Changing an antibody Fv against an Aquisalinus thioesterase domain-containing protein

A proline just ahead of a helix is the landmark of this site on the target, a thioesterase domain-containing protein from Aquisalinus. Both chains of the starting Fv rest against it. Every structure and binding outcome here is computed, and none comes from an experiment.

Target: MANSVPDLTPDALERIEKDIAGSGMSRWLNISATAENDGLSYRLGFAEGHIGNPVIRALHGGVISSFLESCARLELIARLSPGVHLRTTSVHTSYFRSSKAQDMLARISLQRVGRRFAFVEATGWQGEEDNVVARSAIGIRVIRSGEE

Starting Fv: VH: QVQLQQSDAELVKPGASVKISCKASGYTFTSYFMHWAKQKPEQGLEWIGYIKPPEGTMKYNEKFKGKATLTADKSSSTAYMQLNSLTSEDSAVYFCKRVPFEHWGQGTTLTVSS VL: DIQMTQSPASLSVSVGETVTITCRASENIGRNLAWYQQKQGKSPQLLVYAATNLLDGVPSRFSGSGSGTQYSLKINSLQSEDFGSYYCQHPDSKSLTFGGGTRLEIK

Here is the predicted structure of the unmutated complex.
């Protein structure tokens, strides 16, 4: 992690749970987060509506990309001051292998967190962590109340 | 609001076992680690071990292997620590603690007396 | 295992003085360090997380600093309610490693 990256707050998971509860997309994706030894991990809780390719029963690419983008935003919420507004400005998702009709796990790496912008990498896998399914590079505009 | 409510003080005889409970509320029990610590009178804090519900991933301080057994019940959001083969050296206050960082139980005083 | 060496073990000080408590880790812990205050008969209370972040509601006379292996808690203009014990703590994935504690007595 870069030295300028904000630390996780002690109430990080409570903030995340509150944000999820207020978002229809996050609830539809069945997103949850848990503490790990070195940070947080995120889970997409599989539901049949997440399938995009019914022949091979793979998750829709847009579901995966939306999940990774949502995790990037949640990670920033868990670290930044309350009341900050986050707006995604770019998402580039690389798909490394076909997903399966099961839960997906994700971790977030904050590449840069500046005053007005954050650059975030999200990695999604199924099964073992080195079995990477997708990775997203996500640009997020950070809008702070009373800033100028 | 997050609370960790521990069971009441225990007075037990040497050689007995005791089971201390830590009931969690106000947060998602399975999203955090639960750690346990020992504090003898006017002494520092000593780590015992942890459990991560629901899968029950756990680790013990080597000093407490065989002495302490950690369990958790997801349905009641309660973590437990059983202490076996009690001696006077086990007399202490025992804390549960949510990890990361914030929230401790109020402590459970164990007195082992003949 | 990571060891935390905390000093001093105790201090007897007057209200209004400035106190510094130090904590040395046996290896680089990357600012993953917390400071706790414990009043007699009570559970520890978090003051500082990630070495430097003051928990909301903690008086501004408290401050944490340090990096790598060396960390400090400073109390400016000590108040009577500040007496008690202080602990540094490294929340390792393998353990909760505590410093030996500093007992702060107020005359």

Numbering is sequential along each chain. Binder residues are marked VH or VL, and unmarked residues belong to the target. Each step is compared with the baseline, the best design so far.

1. With VH T28K, Y32K and F33Y, predicted affinity is far lower. In the baseline, VH Thr28 hydrogen-bonds to Glu17, VH Tyr32 to Glu14, and VH Phe33 lies against Ala35 and Glu36. Lysines look reasonable near glutamates, but the variant has no reliable placement to show what goes wrong.

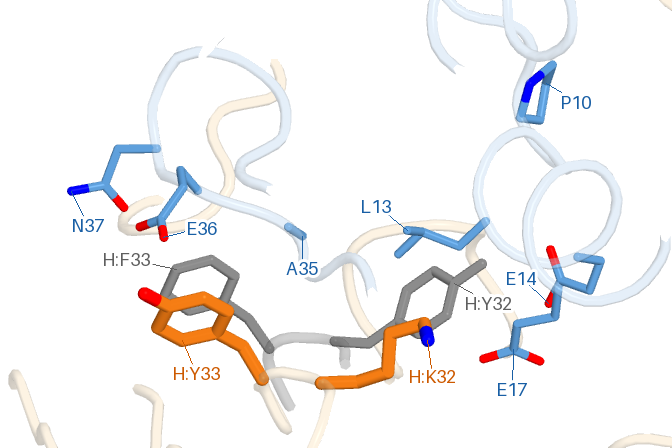
VH Y32K and F33Y laid onto the baseline pose near Leu13, Glu14 and Glu36, with old side chains gray, new ones orange and target residues blue. In every panel, a dashed line is a polar contact in that particular model; the discussion ignores those that don't recur across predictions.

2. VL Y49L is predicted to bind far more weakly. This framework tyrosine covers Thr9 and Pro10, and with leucine the docking becomes uncertain. Aromatic rings stack well on proline, which may be what leucine cannot replace.

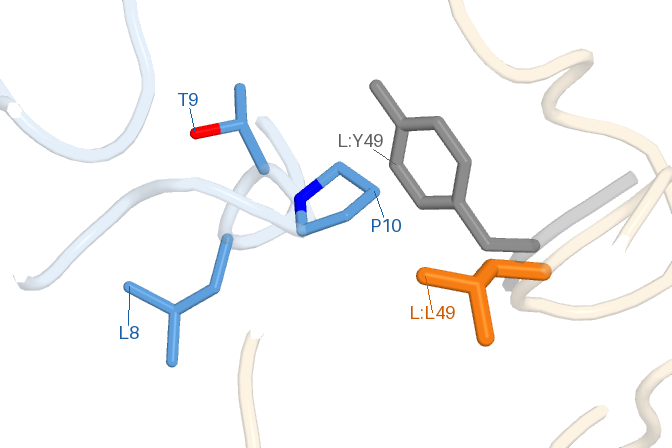
VL Y49L overlaid on the baseline pose, beside Leu8, Thr9 and Pro10.

3. VH F33N has a positive predicted effect and becomes the baseline. Ring packing on Ala35 and Glu36 gives way to a hydrogen bond with Asn37. VH His35 also bonds to Asn37, and VH Lys52 forms a salt bridge with Glu36. These gains apparently outweigh hydrogen bonds lost by VH Ser31 and VH Tyr32.

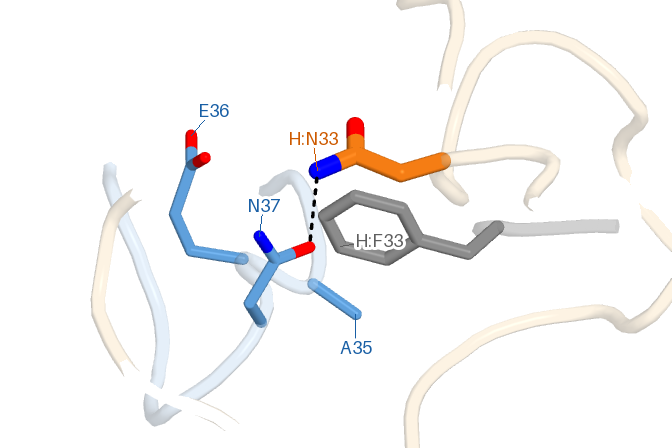
VH F33N with Ala35, Glu36 and Asn37.

4. VH H35D with VL R31Y and S95N makes predicted affinity much lower. The changes remove the histidine bonded to Asn37 and the arginine paired with Asp7, while VL Ser95 only grazes Asn37. Either loss could matter, but no dependable complex emerges.

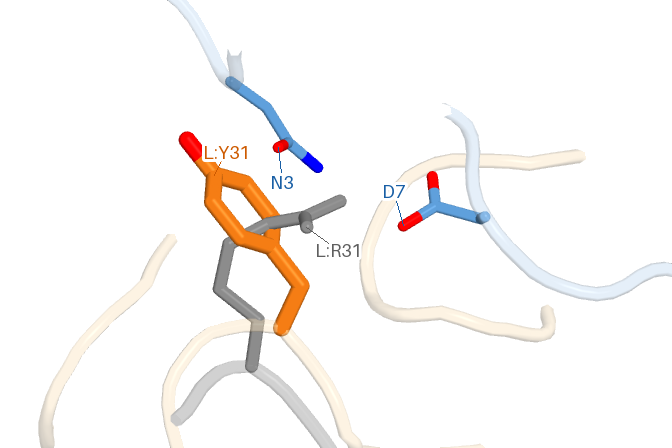
VL R31Y near Asn3 and Asp7.

5. For VH F101N, the predicted effect is strongly negative. The phenylalanine lies across Leu8, Thr9 and Pro10, and the variant cannot be placed with confidence. A small polar amide is probably poor cover for that surface.

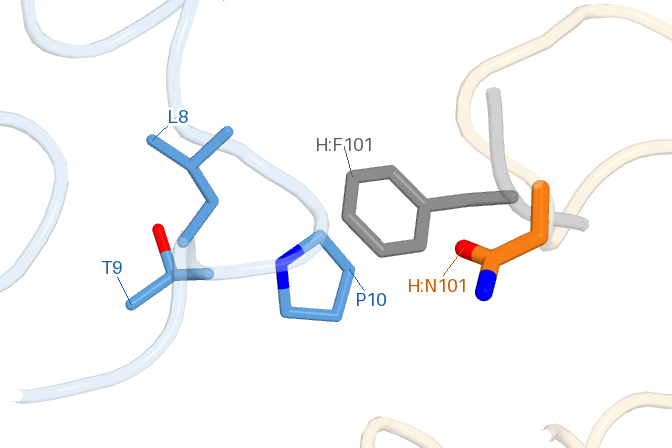
VH F101N beside Leu8, Thr9 and Pro10.

6. VL P91S leaves predicted affinity about the same, so the baseline stands. Packing against Asn37 is exchanged for a hydrogen bond to its backbone, seemingly an even trade.

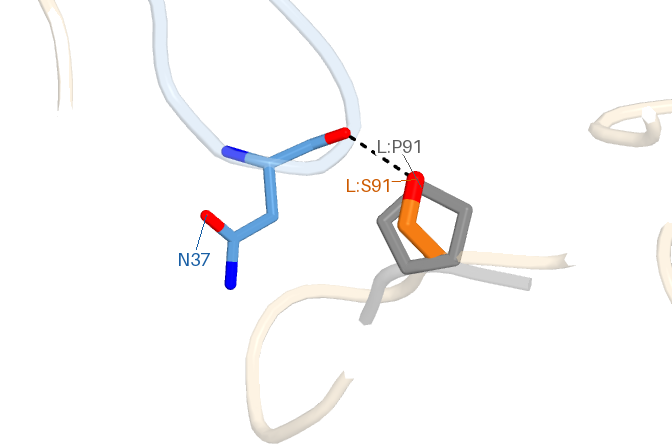
VL P91S next to Asn37.

7. Combining VH V99H and F101L with VL Y49I gives far lower predicted affinity. VH Val99 touches Asn37 in the baseline, and both replaced rings sit on Pro10. No convincing pose results. Together with steps 2 and 5, this suggests that aliphatic side chains cannot stand in for the rings, though the histidine may contribute.

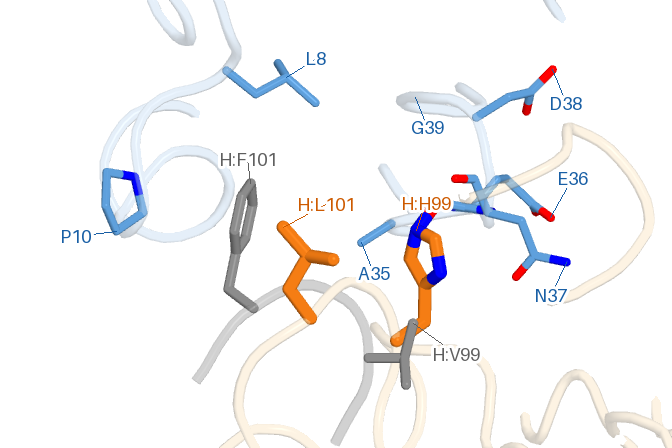
VH V99H and F101L with Leu8, Pro10 and the stretch from Ala35 to Gly39.

8. The predicted effect of VH V99A is roughly neutral, and it is not kept. Valine packs against Asn37, whereas alanine only brushes Ala35 and Asn37, so the extra bulk seems dispensable.

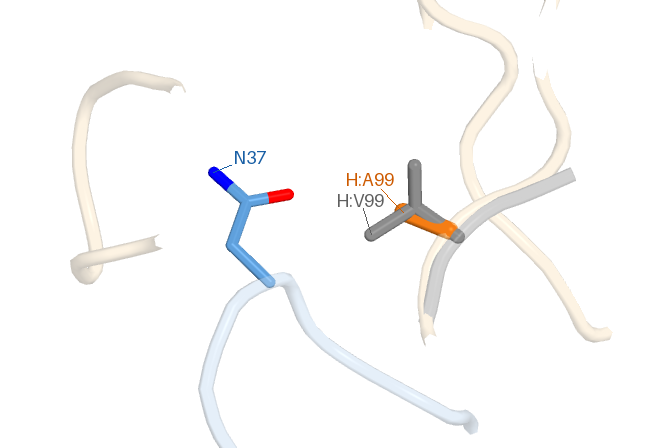
VH V99A beside Asn37.

9. A variant with VH S31Y and Y32I plus VL D92Q is predicted to bind much more weakly. VH Tyr31 trades a hydrogen bond to Glu17 for packing on Leu13, Ser32 and Thr34, and VH Ile32 keeps Leu13 but loses Ala35. Asn37 also loses its hydrogen bonds to VH Asn33, VH His35 and VL Asp92, which plausibly costs more than the new packing repays.

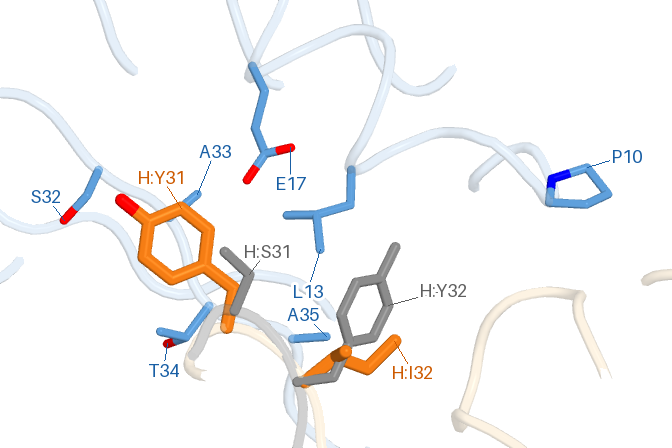
VH S31Y and Y32I near Leu13, Glu17, Thr34 and Ala35.

10. VH S31D and Y50H with VL S93K have a negative predicted effect. VH Asp31 puts a negative charge beside Glu17, where serine makes a hydrogen bond. VL Lys93 pairs with Glu129 but approaches Arg107, and VH position 50 hardly reaches Asn37 either way. Charge repulsion is a possible cause.

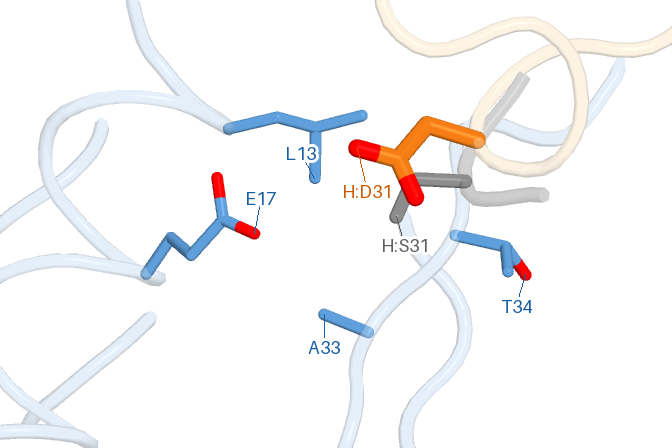
VH S31D with Leu13, Glu17, Ala33 and Thr34.

11. With VH P100L and F101W plus VL P91S, predicted affinity is higher, and all three carry forward. VH Leu100 keeps the contact with Ala35, VH Trp101 keeps a ring on Pro10, and VL Ser91 bonds to the Asn37 backbone. VH Asn33 gains a backbone bond to Ala35. Since the serine alone is neutral in step 6, the VH pair is the likelier source, though neither is isolated.

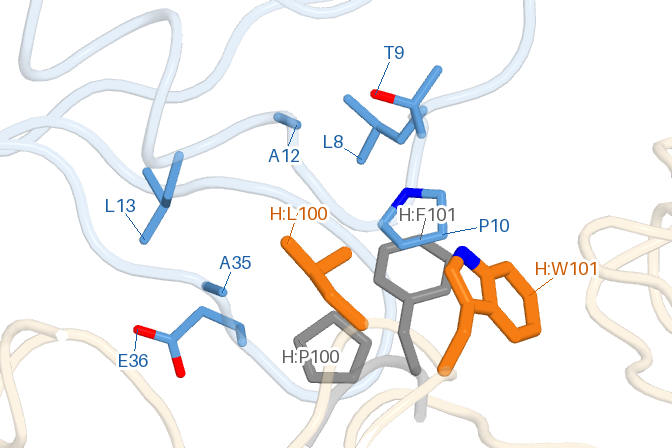
VH P100L and F101W near Pro10, Leu13 and Ala35.

12. Adding VH N33D and V99A with VL S93R gives a new baseline, predicted to bind more tightly. VL Arg93 replaces a backbone bond to Asn37 with a salt bridge to Glu36 and a hydrogen bond to the Leu40 backbone. VH Asp33 loses the Asn37 bond, VH Ala99 still touches Ala35 and Glu36, and VH Leu100 gains a backbone bond to Asn37. The gains may offset the like charges of VH Asp33 near Glu36 and VL Arg93 near Arg107, but no single change can be credited.

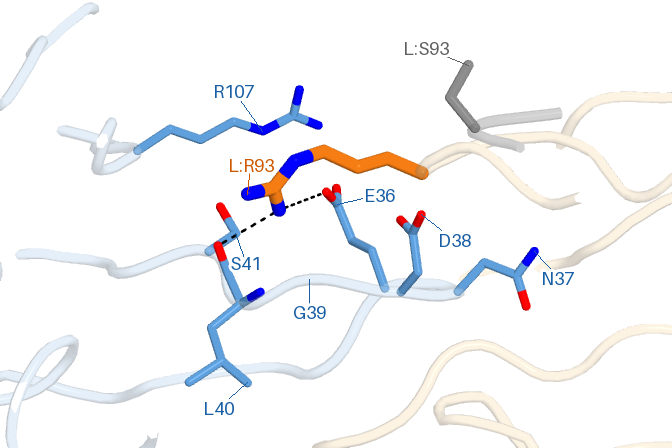
VL S93R among Glu36, Gly39, Leu40 and Arg107.

13. VH K52Y and A99P with VL N53I send predicted affinity far lower. VH Tyr52 bonds to Thr34 but gives up the Glu36 salt bridge, and VL Ile53 cannot hydrogen-bond to Asp7. VH Pro99 loses Ala35 and may distort its loop, since the backbone bond from VH Leu100 to Asn37 disappears too.

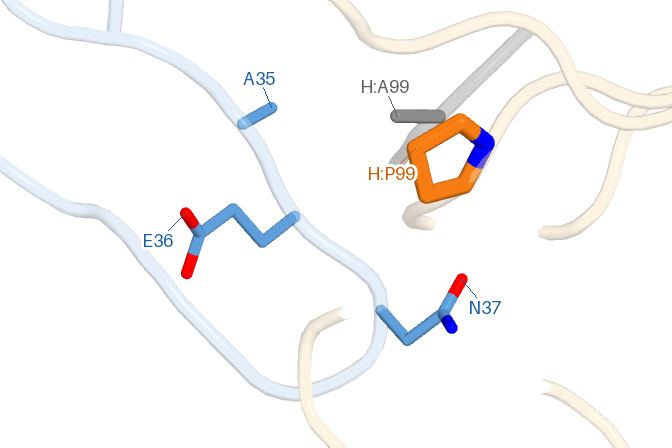
VH A99P beside Ala35, Glu36 and Asn37.

14. The predicted effect of VH Y32L with VL D92S and L96S is strongly negative. VH Leu32 still packs against Leu13 and Ala35 but lacks the hydroxyl that bonds to Glu14 in the current baseline. Both VL positions let go of Asn37, as does VH His35, so the damage may be shared.

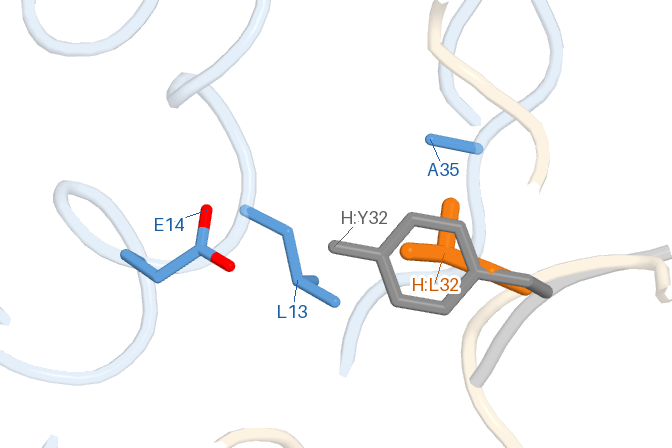
VH Y32L with Leu13, Glu14 and Ala35.

15. With VH Y32M plus VL R31L and S95N, the Fv is predicted to bind far more weakly. VH Met32 preserves the packing but not the Glu14 bond, and VL Leu31 touches Asn3 instead of pairing with Asp7. VL Asn95 retains the backbone bond to Asn37, which points toward the lost polar contacts.

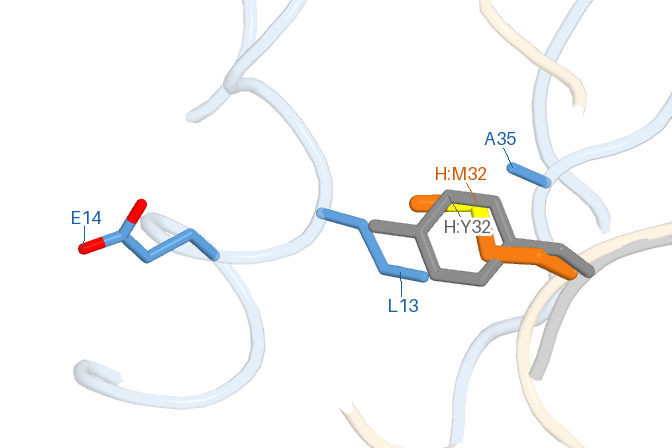
VH Y32M near Leu13, Glu14 and Ala35.

16. VL D92K leaves predicted affinity essentially unchanged and is not adopted. Both residues bond to Asn37 through their backbone, which probably explains why the charge can be reversed.

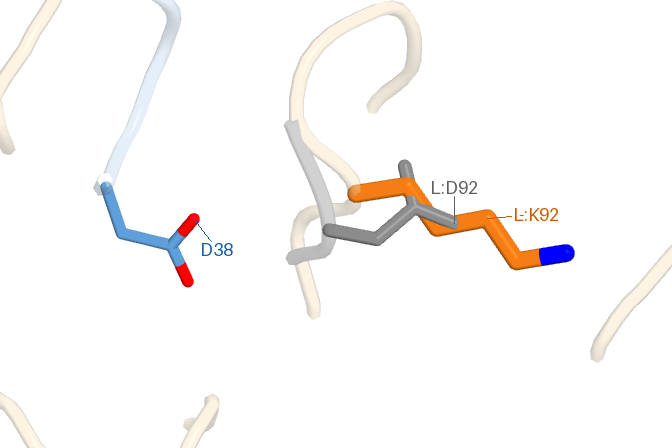
VL D92K beside Asp38.

The best design comes from step 12 and is predicted to bind far more tightly than the start, with a confidently modelled interface. It carries VH F33D, V99A, P100L and F101W, and VL P91S and S93R.

Final Fv: VH: QVQLQQSDAELVKPGASVKISCKASGYTFTSYDMHWAKQKPEQGLEWIGYIKPPEGTMKYNEKFKGKATLTADKSSSTAYMQLNSLTSEDSAVYFCKRALWEHWGQGTTLTVSS VL: DIQMTQSPASLSVSVGETVTITCRASENIGRNLAWYQQKQGKSPQLLVYAATNLLDGVPSRFSGSGSGTQYSLKINSLQSEDFGSYYCQHSDRKSLTFGGGTRLEIK

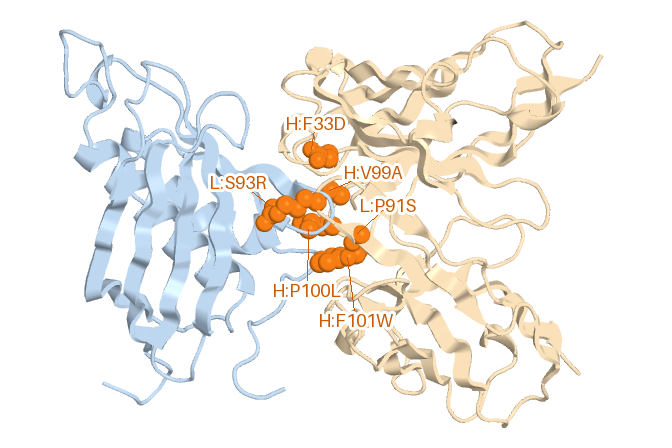
The final complex, with the target pale blue, the binder pale orange and side chains that differ from the start as orange spheres.

The predictions favor aromatic cover for Pro10 and its neighbors: tyrosine at VL 49 and tryptophan or phenylalanine at VH 101. Along Ala35 to Asn37, they favor a small polar residue at VH 33, histidine at VH 35, leucine at VL 96, and backbone hydrogen bonds from VH Leu100 and VL positions 92 and 95. VH 99, VL 91 and VL 92 tolerate the single changes tried.

The target's acidic residues appear to want polar partners: VL Arg31 and VL Asn53 for Asp7, VH Tyr32 for Glu14, and VH Lys52 and VL Arg93 for Glu36. That evidence comes from combined changes and is less certain. For predicted affinity, avoid removing the rings over Pro10, placing an acid beside Glu17, or giving up these polar contacts for hydrophobic packing.